Point mutations in a nanobody designed against a DUF1488 family protein

The starting design was a 112-residue nanobody (VHH) directed at a DUF1488 family protein from Burkholderiaceae, of which the sequence below may be a single domain. All structures and binding outcomes described here were predicted by computation, and none was measured.

Target: MDSTVDSVTGEQIQFTPAIYSEDDGVLFSAYDTSFGYHAFALSYEAACEHLGARNQEREQVLLAFQLNHPRIARAIRTKALPADGRRVVLEAADFA

Starting design: EVQLVESGGGLVQAGGSLRLSCVASGITGILIGTAWYRQPPGNERDWVATIFGDIIIYADSVKGRFTVSRDNAKNTLYLQMNSLEPEDTATYYCWDEGKVIWGQGTLVTVSS

The two are predicted to dock like this:
Amino acid sequence: MDSTVDSVTGEQIQFTPAIYSEDDGVLFSAYDTSFGYHAFALSYEAACEHLGARNQEREQVLLAFQLNHPRIARAIRTKALPADGRRVVLEAADFA
Amino acid sequence: EVQLVESGGGLVQAGGSLRLSCVASGITGILIGTAWYRQPPGNERDWVATIFGDIIIYADSVKGRFTVSRDNAKNTLYLQMNSLEPEDTATYYCWDEGKVIWGQGTLVTVSS
């Protein structure tokens, strides 16, 4: 549908669908013209403490991810993204 | 365990085409996404394209020239590269988002 990463006027992070991982949090990836494509995880603590998840159940944390793309995008912009492609975890501190 | 093996690299003249393959073995569980990256000589790895379910995303520098496809029966991801330019010279790597693993790479050299 909309593939508008506007490289002329600004940047807009696009997100893949998220996957619930019992051990690893909410797994997703993001694309931006500045950093390319990178793998992330939203920690359960961050989802519950900052993004409105009532608990760590699948439905709650996936909804928290779905409803909070702007805050997640801001958190992403504060992180160093390793060149080896390893997944970056967004912790509660990244949303403080 | 999980392994990715790239193949199909080689020497090609500018304007030419190549098709790279990435064969995945030992994959279990969730496939979140699979991507192609490239590392030009003396430079860092650059993202090229990703396939995630039905979503395919390309870097601007290759859009319109490169096409990603997948053959699920063979656990193989393909990168069709057309209208190749010398700037496309690089080692091309396949990367699995779910397991965070890389293949060994396949060298593509585009001569002018």
């Amino acid at each position: 549908m909309d593939s508008t990463v506007d490289s002329v006027t600004g940047e807009q992070i696009q997100f893949t669908p998220a996957i619930y991982s019992e051990d690893d949090g909410v797994l997703f990836s993001a694309y931006d013209t500045s950093f390319g494509y990178h793998a992330f995880a939203l920690s359960y603590e961050a989802a519950c403490e900052h993004l409105g998840a009532r608990n760590q159940e699948r439905e709650q944390v996936l909804l928290a991810f779905q409803l909070n793309h702007p805050r997640i995008a801001r958190a992403i912009r504060t992180k160093a993204l390793p060149a080896d492609g390893r997944r970056v975890v967004l912790e509660a501190a990244d949303f403080a | 365990e999980v392994q990715l093996v790239e193949s199909g690299g080689g020497l090609v003249q500018a304007g030419g085409s190549l098709r790279l393959s990435c064969v995945a073995s030992g994959i279990t569980g969730i496939l979140i996404g699979t991507a192609w990256y490239r590392q030009p000589p003396g430079n860092e790895r650059d993202w090229v394209a990703t396939i995630f379910g039905d979503i395919i995303i390309y870097a601007d520098s290759v859009k319109g020239r490169f096409t990603v496809s997948r053959d699920n029966a063979k656990n193989t991801l393909y990168l069709q590269m057309n209208s190749l330019e010398p700037e496309d010279t690089a080692t091309y790597y396949c990367w699995d988002e779910g397991k965070v693993i890389w293949g060994q790479g396949t060298l593509v050299t585009v001569s002018s």

Residues are numbered sequentially along each chain, not by an antibody scheme, and belong to the binder unless marked as the target's. The nanobody lay across the target's strands and neighboring loops. Ile32 of CDR1 touched target Ile19. In CDR2, Phe52 and Ile55 covered the target's Thr16–Pro17 loop, and Ile57 met target Tyr31. Target Tyr37 was surrounded by framework Tyr37 and Trp47, CDR2 Thr50 and Ile57, and CDR3 Trp95 and Glu97. Glu97 hydrogen-bonded to target Ser29 and Tyr37 and, through its backbone, to target Arg87. CDR3 Val100 and framework Trp102 rested against the target's Asp84–Arg87 loop. Each variant was made from, and compared with, the best design so far, called the baseline.

Variant 1. With p.Val100Gln in CDR3, predicted affinity fell. Valine had rested against target Arg86, whereas the longer, polar glutamine left the complex without a reliable placement. Losing a small nonpolar contact may have mattered, but no new contacts could be examined. The starting design remained the baseline.

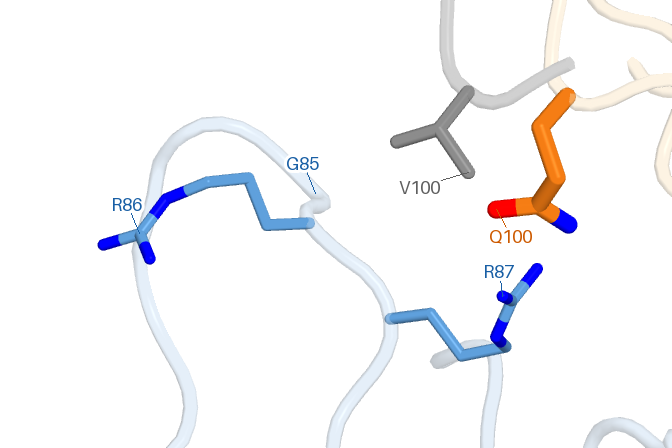
Close-up of p.Val100Gln beside target Gly85, Arg86 and Arg87, with the old side chain in gray, the new one in orange and target residues in blue. The close-ups each come from a single predicted structure, whose polar contacts are dashed; the text follows the consensus of the predictions, so the two can differ.

Variant 2. The pair p.Asp54Glu/p.Val100Gln was computed to be unfavorable and was discarded. Asp54 in CDR2 had no consistent contact with the target, and glutamate extended it while keeping its charge. Again the model could not place the binder with confidence, so this extension did not rescue Gln100.

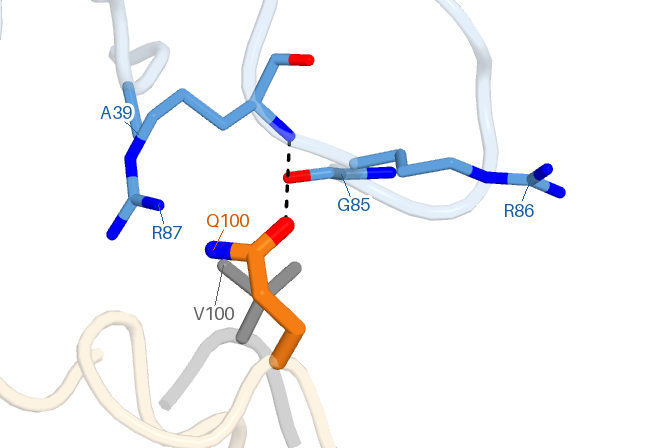
The p.Val100Gln site, with target Ala39, Gly85, Arg86 and Arg87.

Variant 3. After p.Asp54Gly/p.Ile55Val in CDR2, predicted affinity was essentially unchanged. Position 54 still had no lasting partner, and the shorter valine touched target Pro17 as isoleucine had. Phe52 traded target Pro17 for Ile19, Phe28 and Ser29, while Glu97 lost its packing against target Tyr37 and Trp102 its hydrogen bond to target Asp84. Gains and losses may have cancelled, and the baseline was kept.

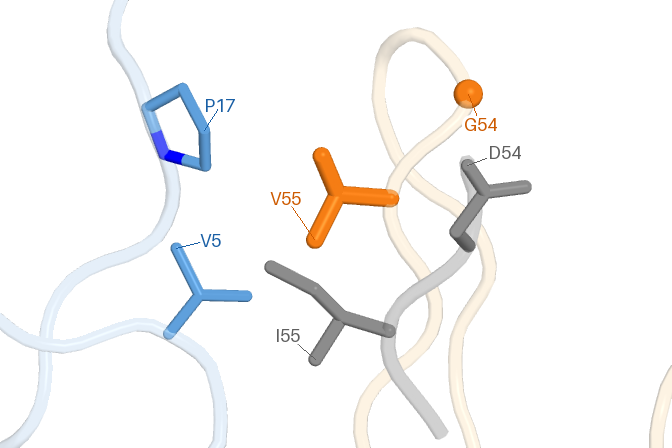
The p.Asp54Gly and p.Ile55Val sites, with target Val5 and Pro17.

Variant 4. A design carrying p.Ile30Trp/p.Phe52Ile was less likely to bind, by the model, and was dropped. It added a large ring at a CDR1 position with no regular target contact, and removed the CDR2 ring that had covered target Thr16 and Pro17. No dependable complex emerged. Loss of that flat surface was a plausible cause, although the mutations were not separated.

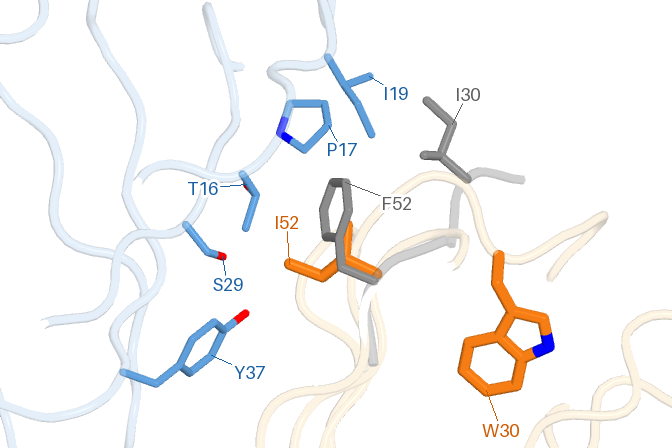
The p.Ile30Trp and p.Phe52Ile sites, with target Thr16, Pro17, Ile19, Ser29 and Tyr37.

Variant 5. With p.Ile55Leu/p.Gly98Phe/p.Val100Gln, predicted affinity rose sharply. In CDR3, Gly98 had only grazed target Arg87. Phenylalanine lay against the nonpolar side chains of target Ile19 and Leu27 and formed a backbone hydrogen bond to Arg87. Gln100 exchanged valine's contact with target Arg86 for packing against Arg87 and a hydrogen bond to its backbone. In CDR2, Leu55 left target Pro17 and only brushed Thr16 and Tyr31, while Trp95 lost touch with target Tyr37. Since Gln100 had been unfavorable alone, its effect apparently depended on context, perhaps on Phe98 anchoring the loop. All three mutations entered the baseline.

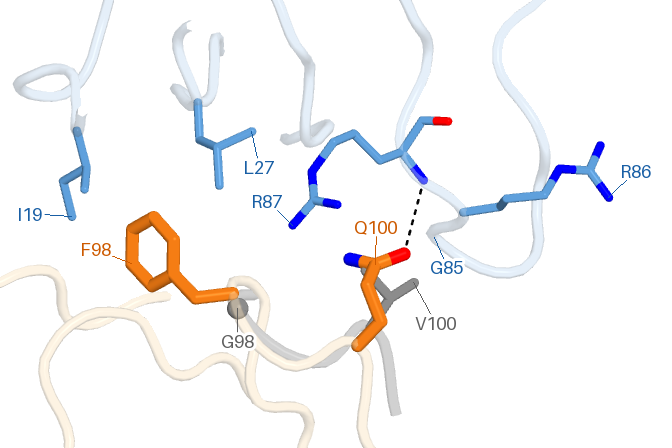
The p.Gly98Phe and p.Val100Gln sites, with target Ile19, Leu27, Gly85, Arg86 and Arg87.

Variant 6. The CDR3 pair p.Glu97Val/p.Phe98Gly was computed to be strongly unfavorable, and the binder's position became uncertain. Valine could not replace the glutamate's hydrogen bonds to target Ser29 and Tyr37, and glycine offered no side chain to target Ile19 and Leu27. Either loss might have loosened the loop, where both residues had also held target Arg87 through their backbones. Neither mutation was kept.

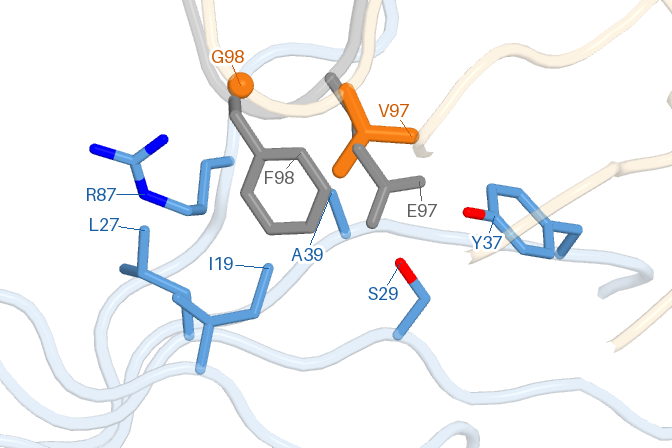
The p.Glu97Val and p.Phe98Gly sites, with target Ile19, Leu27, Ser29, Tyr37, Ala39 and Arg87.

Variant 7. The single CDR2 mutation p.Gly53Leu made the design more likely to bind, by the model. Glycine had made no sustained contact, whereas leucine lay against target Pro17. Proline's ring is largely nonpolar, so covering it with an aliphatic side chain probably accounted for the gain. Leu53 joined the baseline.

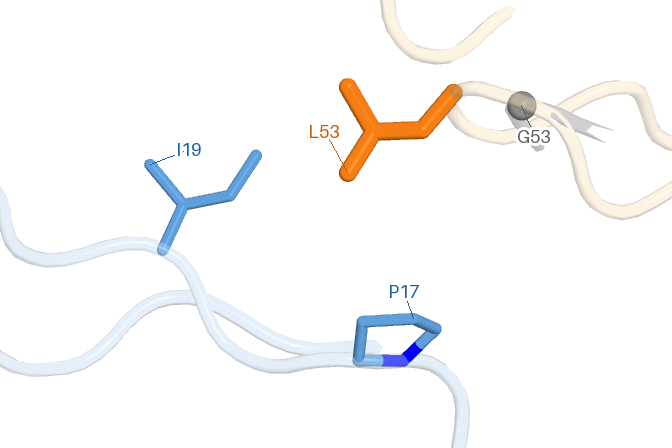
The p.Gly53Leu site, with target Pro17 and Ile19.

Variant 8. Predicted affinity rose with p.Phe52Trp/p.Trp95Val. In CDR2, Phe52 had touched target Thr16, Pro17 and Ile19. The larger tryptophan extended to the strand bearing target Leu27, Phe28 and Ser29, and hydrogen-bonded to target Thr16 and the backbone of Pro17. Unlike phenylalanine, it has a ring NH that can donate a hydrogen bond. In CDR3, Val95 gave up the contacts Trp95 had made with target Ala39 and Gly85. Nearby, Thr50 gained a hydrogen bond to target Tyr37, while framework Tyr37 lost its bond to that residue's backbone and Glu97 its bond to target Ser29. The contacts pointed to Trp52 as the likelier source of the gain, but both mutations were carried forward together.

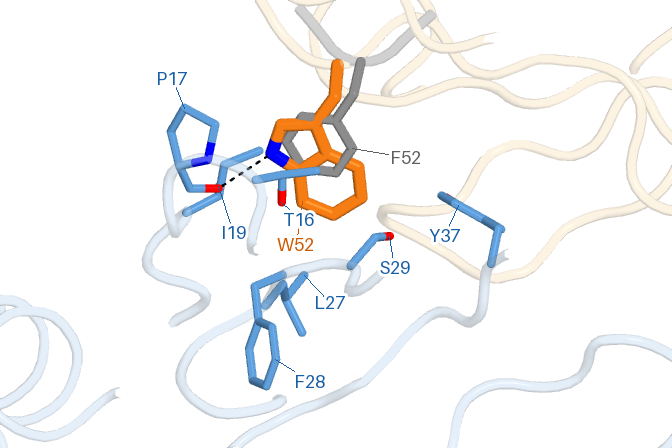
The p.Phe52Trp site, with target Thr16, Pro17, Ile19, Leu27, Phe28, Ser29 and Tyr37.

Variant 9. With p.Trp52Met/p.Leu53Met in CDR2, predicted affinity fell steeply. Met52 touched target Thr16, Pro17 and Ile19, but lacked tryptophan's hydrogen bonds and its reach to target Leu27, Phe28 and Ser29. Met53 kept target Pro17 and lost Ile19, which Leu53 had by then also reached. Flexible chains seemed to fill this site poorly, and new contacts from Trp47 and Asp60 to target Tyr31 did not compensate. The baseline stood.

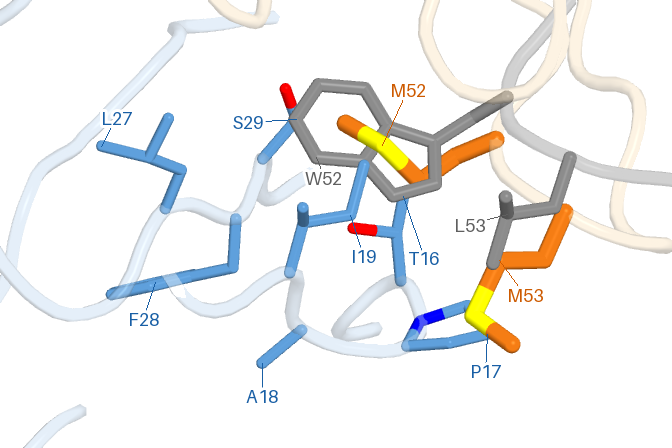
The p.Trp52Met and p.Leu53Met sites, with target Thr16 to Ile19 and Leu27 to Ser29.

Variant 10. On its own, p.Trp52Tyr left the design far less likely to bind, by the model, and was rejected. Tyrosine retained contact with target Thr16, Pro17 and Ile19 and a hydrogen bond to the Pro17 backbone. It lost the bond to Thr16 and no longer reached target Leu27, Phe28 or Ser29, and the neighboring Leu53 and Leu55 also shed contacts. An aromatic ring with a donor was apparently insufficient without tryptophan's size and shape.

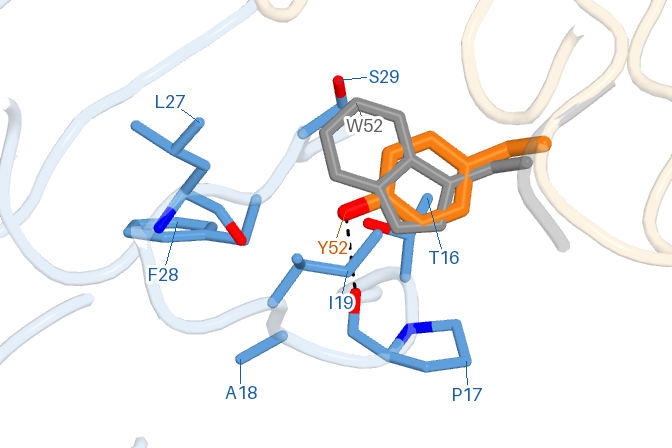
The p.Trp52Tyr site, with target Thr16 to Ile19 and Leu27 to Ser29.

Variant 11. The combination p.Ile57Phe/p.Gln100Glu was computed to be highly unfavorable and was not retained. In CDR2, Ile57 had lain against target Tyr31, whereas phenylalanine touched target Thr16 instead. In CDR3, Glu100 reproduced glutamine's packing and hydrogen bond with target Arg87. The visible change was therefore at position 57, although a cost from the added charge could not be excluded.

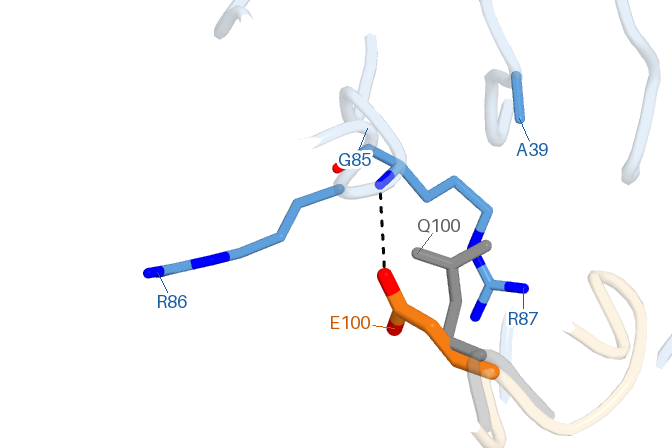
The p.Gln100Glu site, with target Ala39, Gly85, Arg86 and Arg87.

Variant 12. Introducing p.Ile32Met/p.Phe98Leu raised predicted affinity. In CDR1, methionine touched target Ile19 as isoleucine had. In CDR3, leucine preserved the contacts with target Ile19 and Leu27 and the backbone hydrogen bond to Arg87, losing one that phenylalanine had made with target Ser21. Framework Arg45 newly met target Asp84, an oppositely charged partner. These modest differences did not clearly explain the gain. Both mutations passed into the baseline.

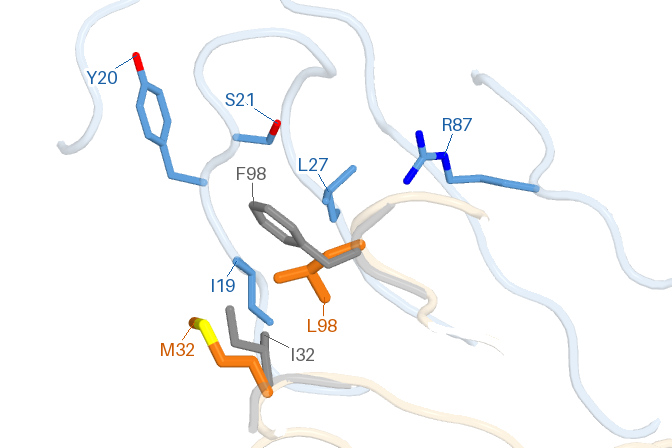
The p.Ile32Met and p.Phe98Leu sites, with target Ile19, Tyr20, Ser21, Leu27 and Arg87.

Variant 13. For p.Ile57Tyr in CDR2, predicted affinity fell markedly. Isoleucine had contacted target Tyr31 and Tyr37, and tyrosine left both for target Thr16, much as Phe57 had. Leu55 shifted from target Thr16 to Pro17, and Trp52 lost target Ser29. This suggested that the space beside the target's tyrosines suited a compact branched chain and that a ring disturbed CDR2. Ile57 was retained.

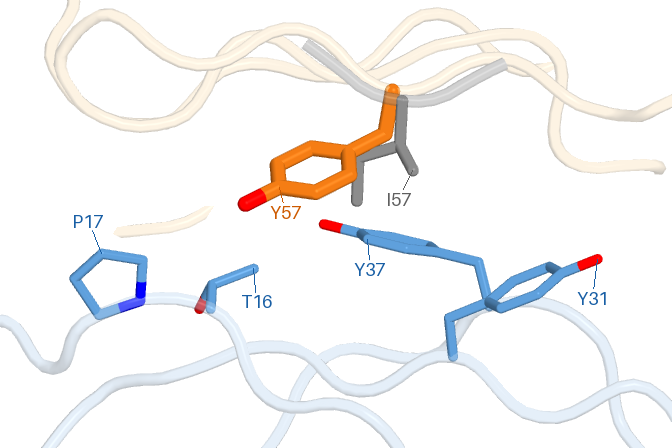
The p.Ile57Tyr site, with target Thr16, Pro17, Tyr31 and Tyr37.

Variant 14. The model made a design with p.Met32Trp/p.Ile57Glu much less likely to bind, and found no convincing arrangement for it. Tryptophan may have crowded the CDR1 contact with target Ile19, and glutamate put a charge where isoleucine had packed against target Tyr31 and Tyr37. Their effects could not be separated, and both were discarded.

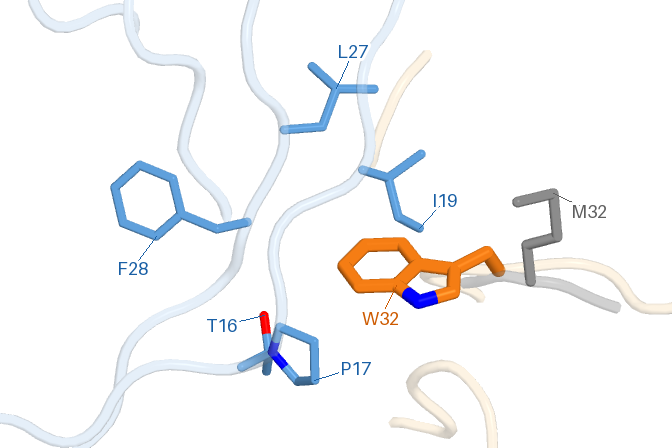
The p.Met32Trp site, with the variant laid onto the earlier design's pose and target Thr16, Pro17, Ile19, Leu27 and Phe28 drawn.

Variant 15. In CDR3, p.Glu97Ser/p.Gln100Glu caused a large fall in predicted affinity and left the pose unresolved. Serine was probably too short to keep the glutamate's hydrogen bond to target Tyr37, while Glu100 replaced a neutral amide with a charge beside the backbone of target Arg87. Glu100 had permitted a defined complex in variant 11, which cast some suspicion on Ser97. The baseline was unchanged.

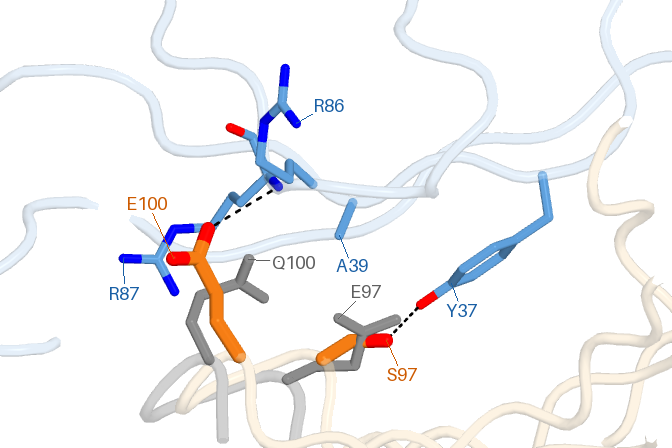
The p.Glu97Ser and p.Gln100Glu sites, with target Tyr37, Ala39, Arg86 and Arg87.

Variant 16. The triple mutation p.Trp52Phe/p.Leu98Phe/p.Gln100Asp was computed to be very unfavorable and was set aside. Phe52 lacked tryptophan's hydrogen bonds and its contacts with target Leu27 and Ser29. Phe98 touched only target Leu27, losing Ile19 and the backbone bond to Arg87, and the shorter Asp100 no longer engaged the target. Both CDR2 and CDR3 thus lost contacts, and no single mutation could be blamed.

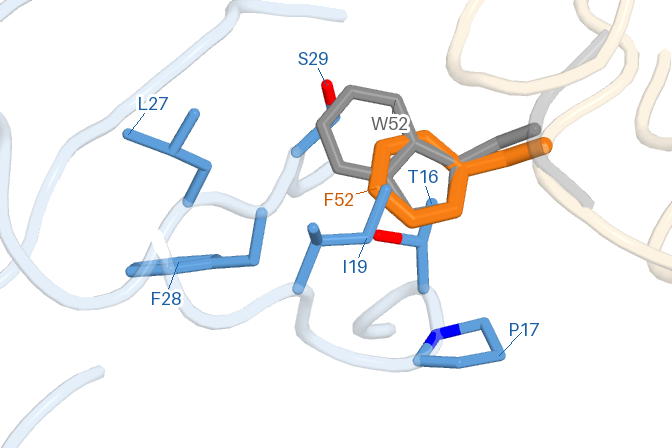
The p.Trp52Phe site, with target Thr16, Pro17, Ile19, Leu27, Phe28 and Ser29.

Variant 17. The CDR3 mutation p.Leu98Val was computed to be roughly neutral. The shorter valine lost target Ile19 but kept target Leu27 and the backbone hydrogen bond to Arg87. The Ile19 contact may have been dispensable because Met32, Trp52 and Leu53 also covered that residue. Leu98 stayed in the baseline.

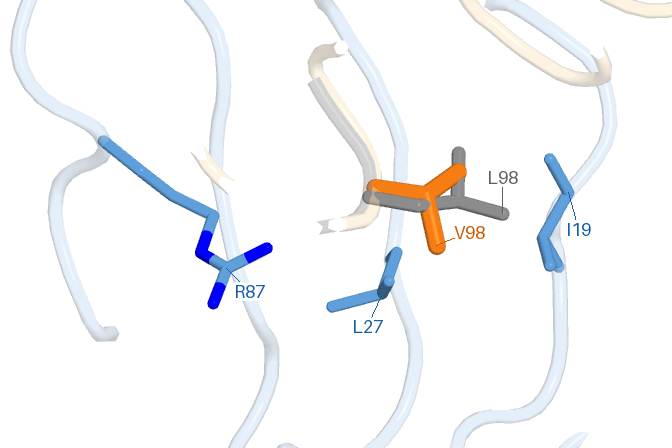
The p.Leu98Val site, with target Ile19, Leu27 and Arg87.

The best design overall was variant 12, which differed from the start by p.Ile32Met/p.Phe52Trp/p.Gly53Leu/p.Ile55Leu/p.Trp95Val/p.Gly98Leu/p.Val100Gln. Its predicted affinity was far higher than the starting design's, and its interface was modelled with confidence.

Final design: EVQLVESGGGLVQAGGSLRLSCVASGITGILMGTAWYRQPPGNERDWVATIWLDLIIYADSVKGRFTVSRDNAKNTLYLQMNSLEPEDTATYYCVDELKQIWGQGTLVTVSS

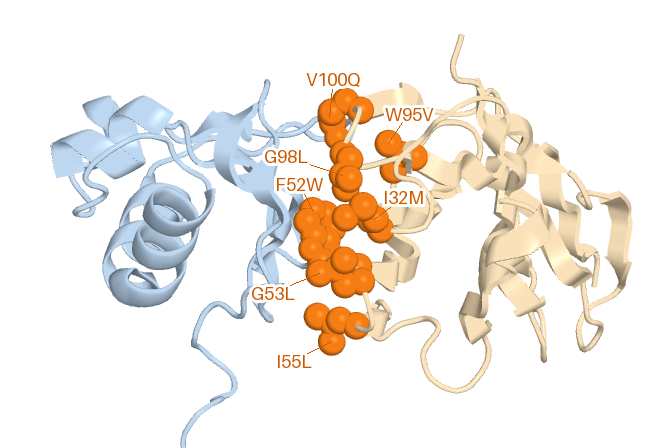
The whole final complex, with the target in pale blue, the binder in pale orange and side chains that differ from the start as orange spheres.

The predictions favored nonpolar cover for target Pro17, Ile19 and Leu27, supported by hydrogen bonds around that patch. Position 52 called for tryptophan, which spanned the target's Thr16–Pro17 loop and Leu27–Ser29 strand. Leucine at 53 covered target Pro17, and methionine at 32 met target Ile19. Position 98 took a hydrophobic side chain against target Leu27, with leucine and valine performing alike. Around target Tyr37, the model favored keeping the compact Ile57 and the hydrogen-bonding Glu97, with Thr50 and the framework aromatics alongside. Target Arg87 was held by the backbones of residues 97 and 98 and by Gln100, which appeared in an improved design only together with Leu55 and a hydrophobic residue at 98. The predictions argued most directly against a smaller side chain in place of Trp52 and a ring at 57. Shortening Glu97, reverting 98 to glycine, tryptophan at 32 and acids at 57 or 100 were also disfavored, though each was tested only in combination.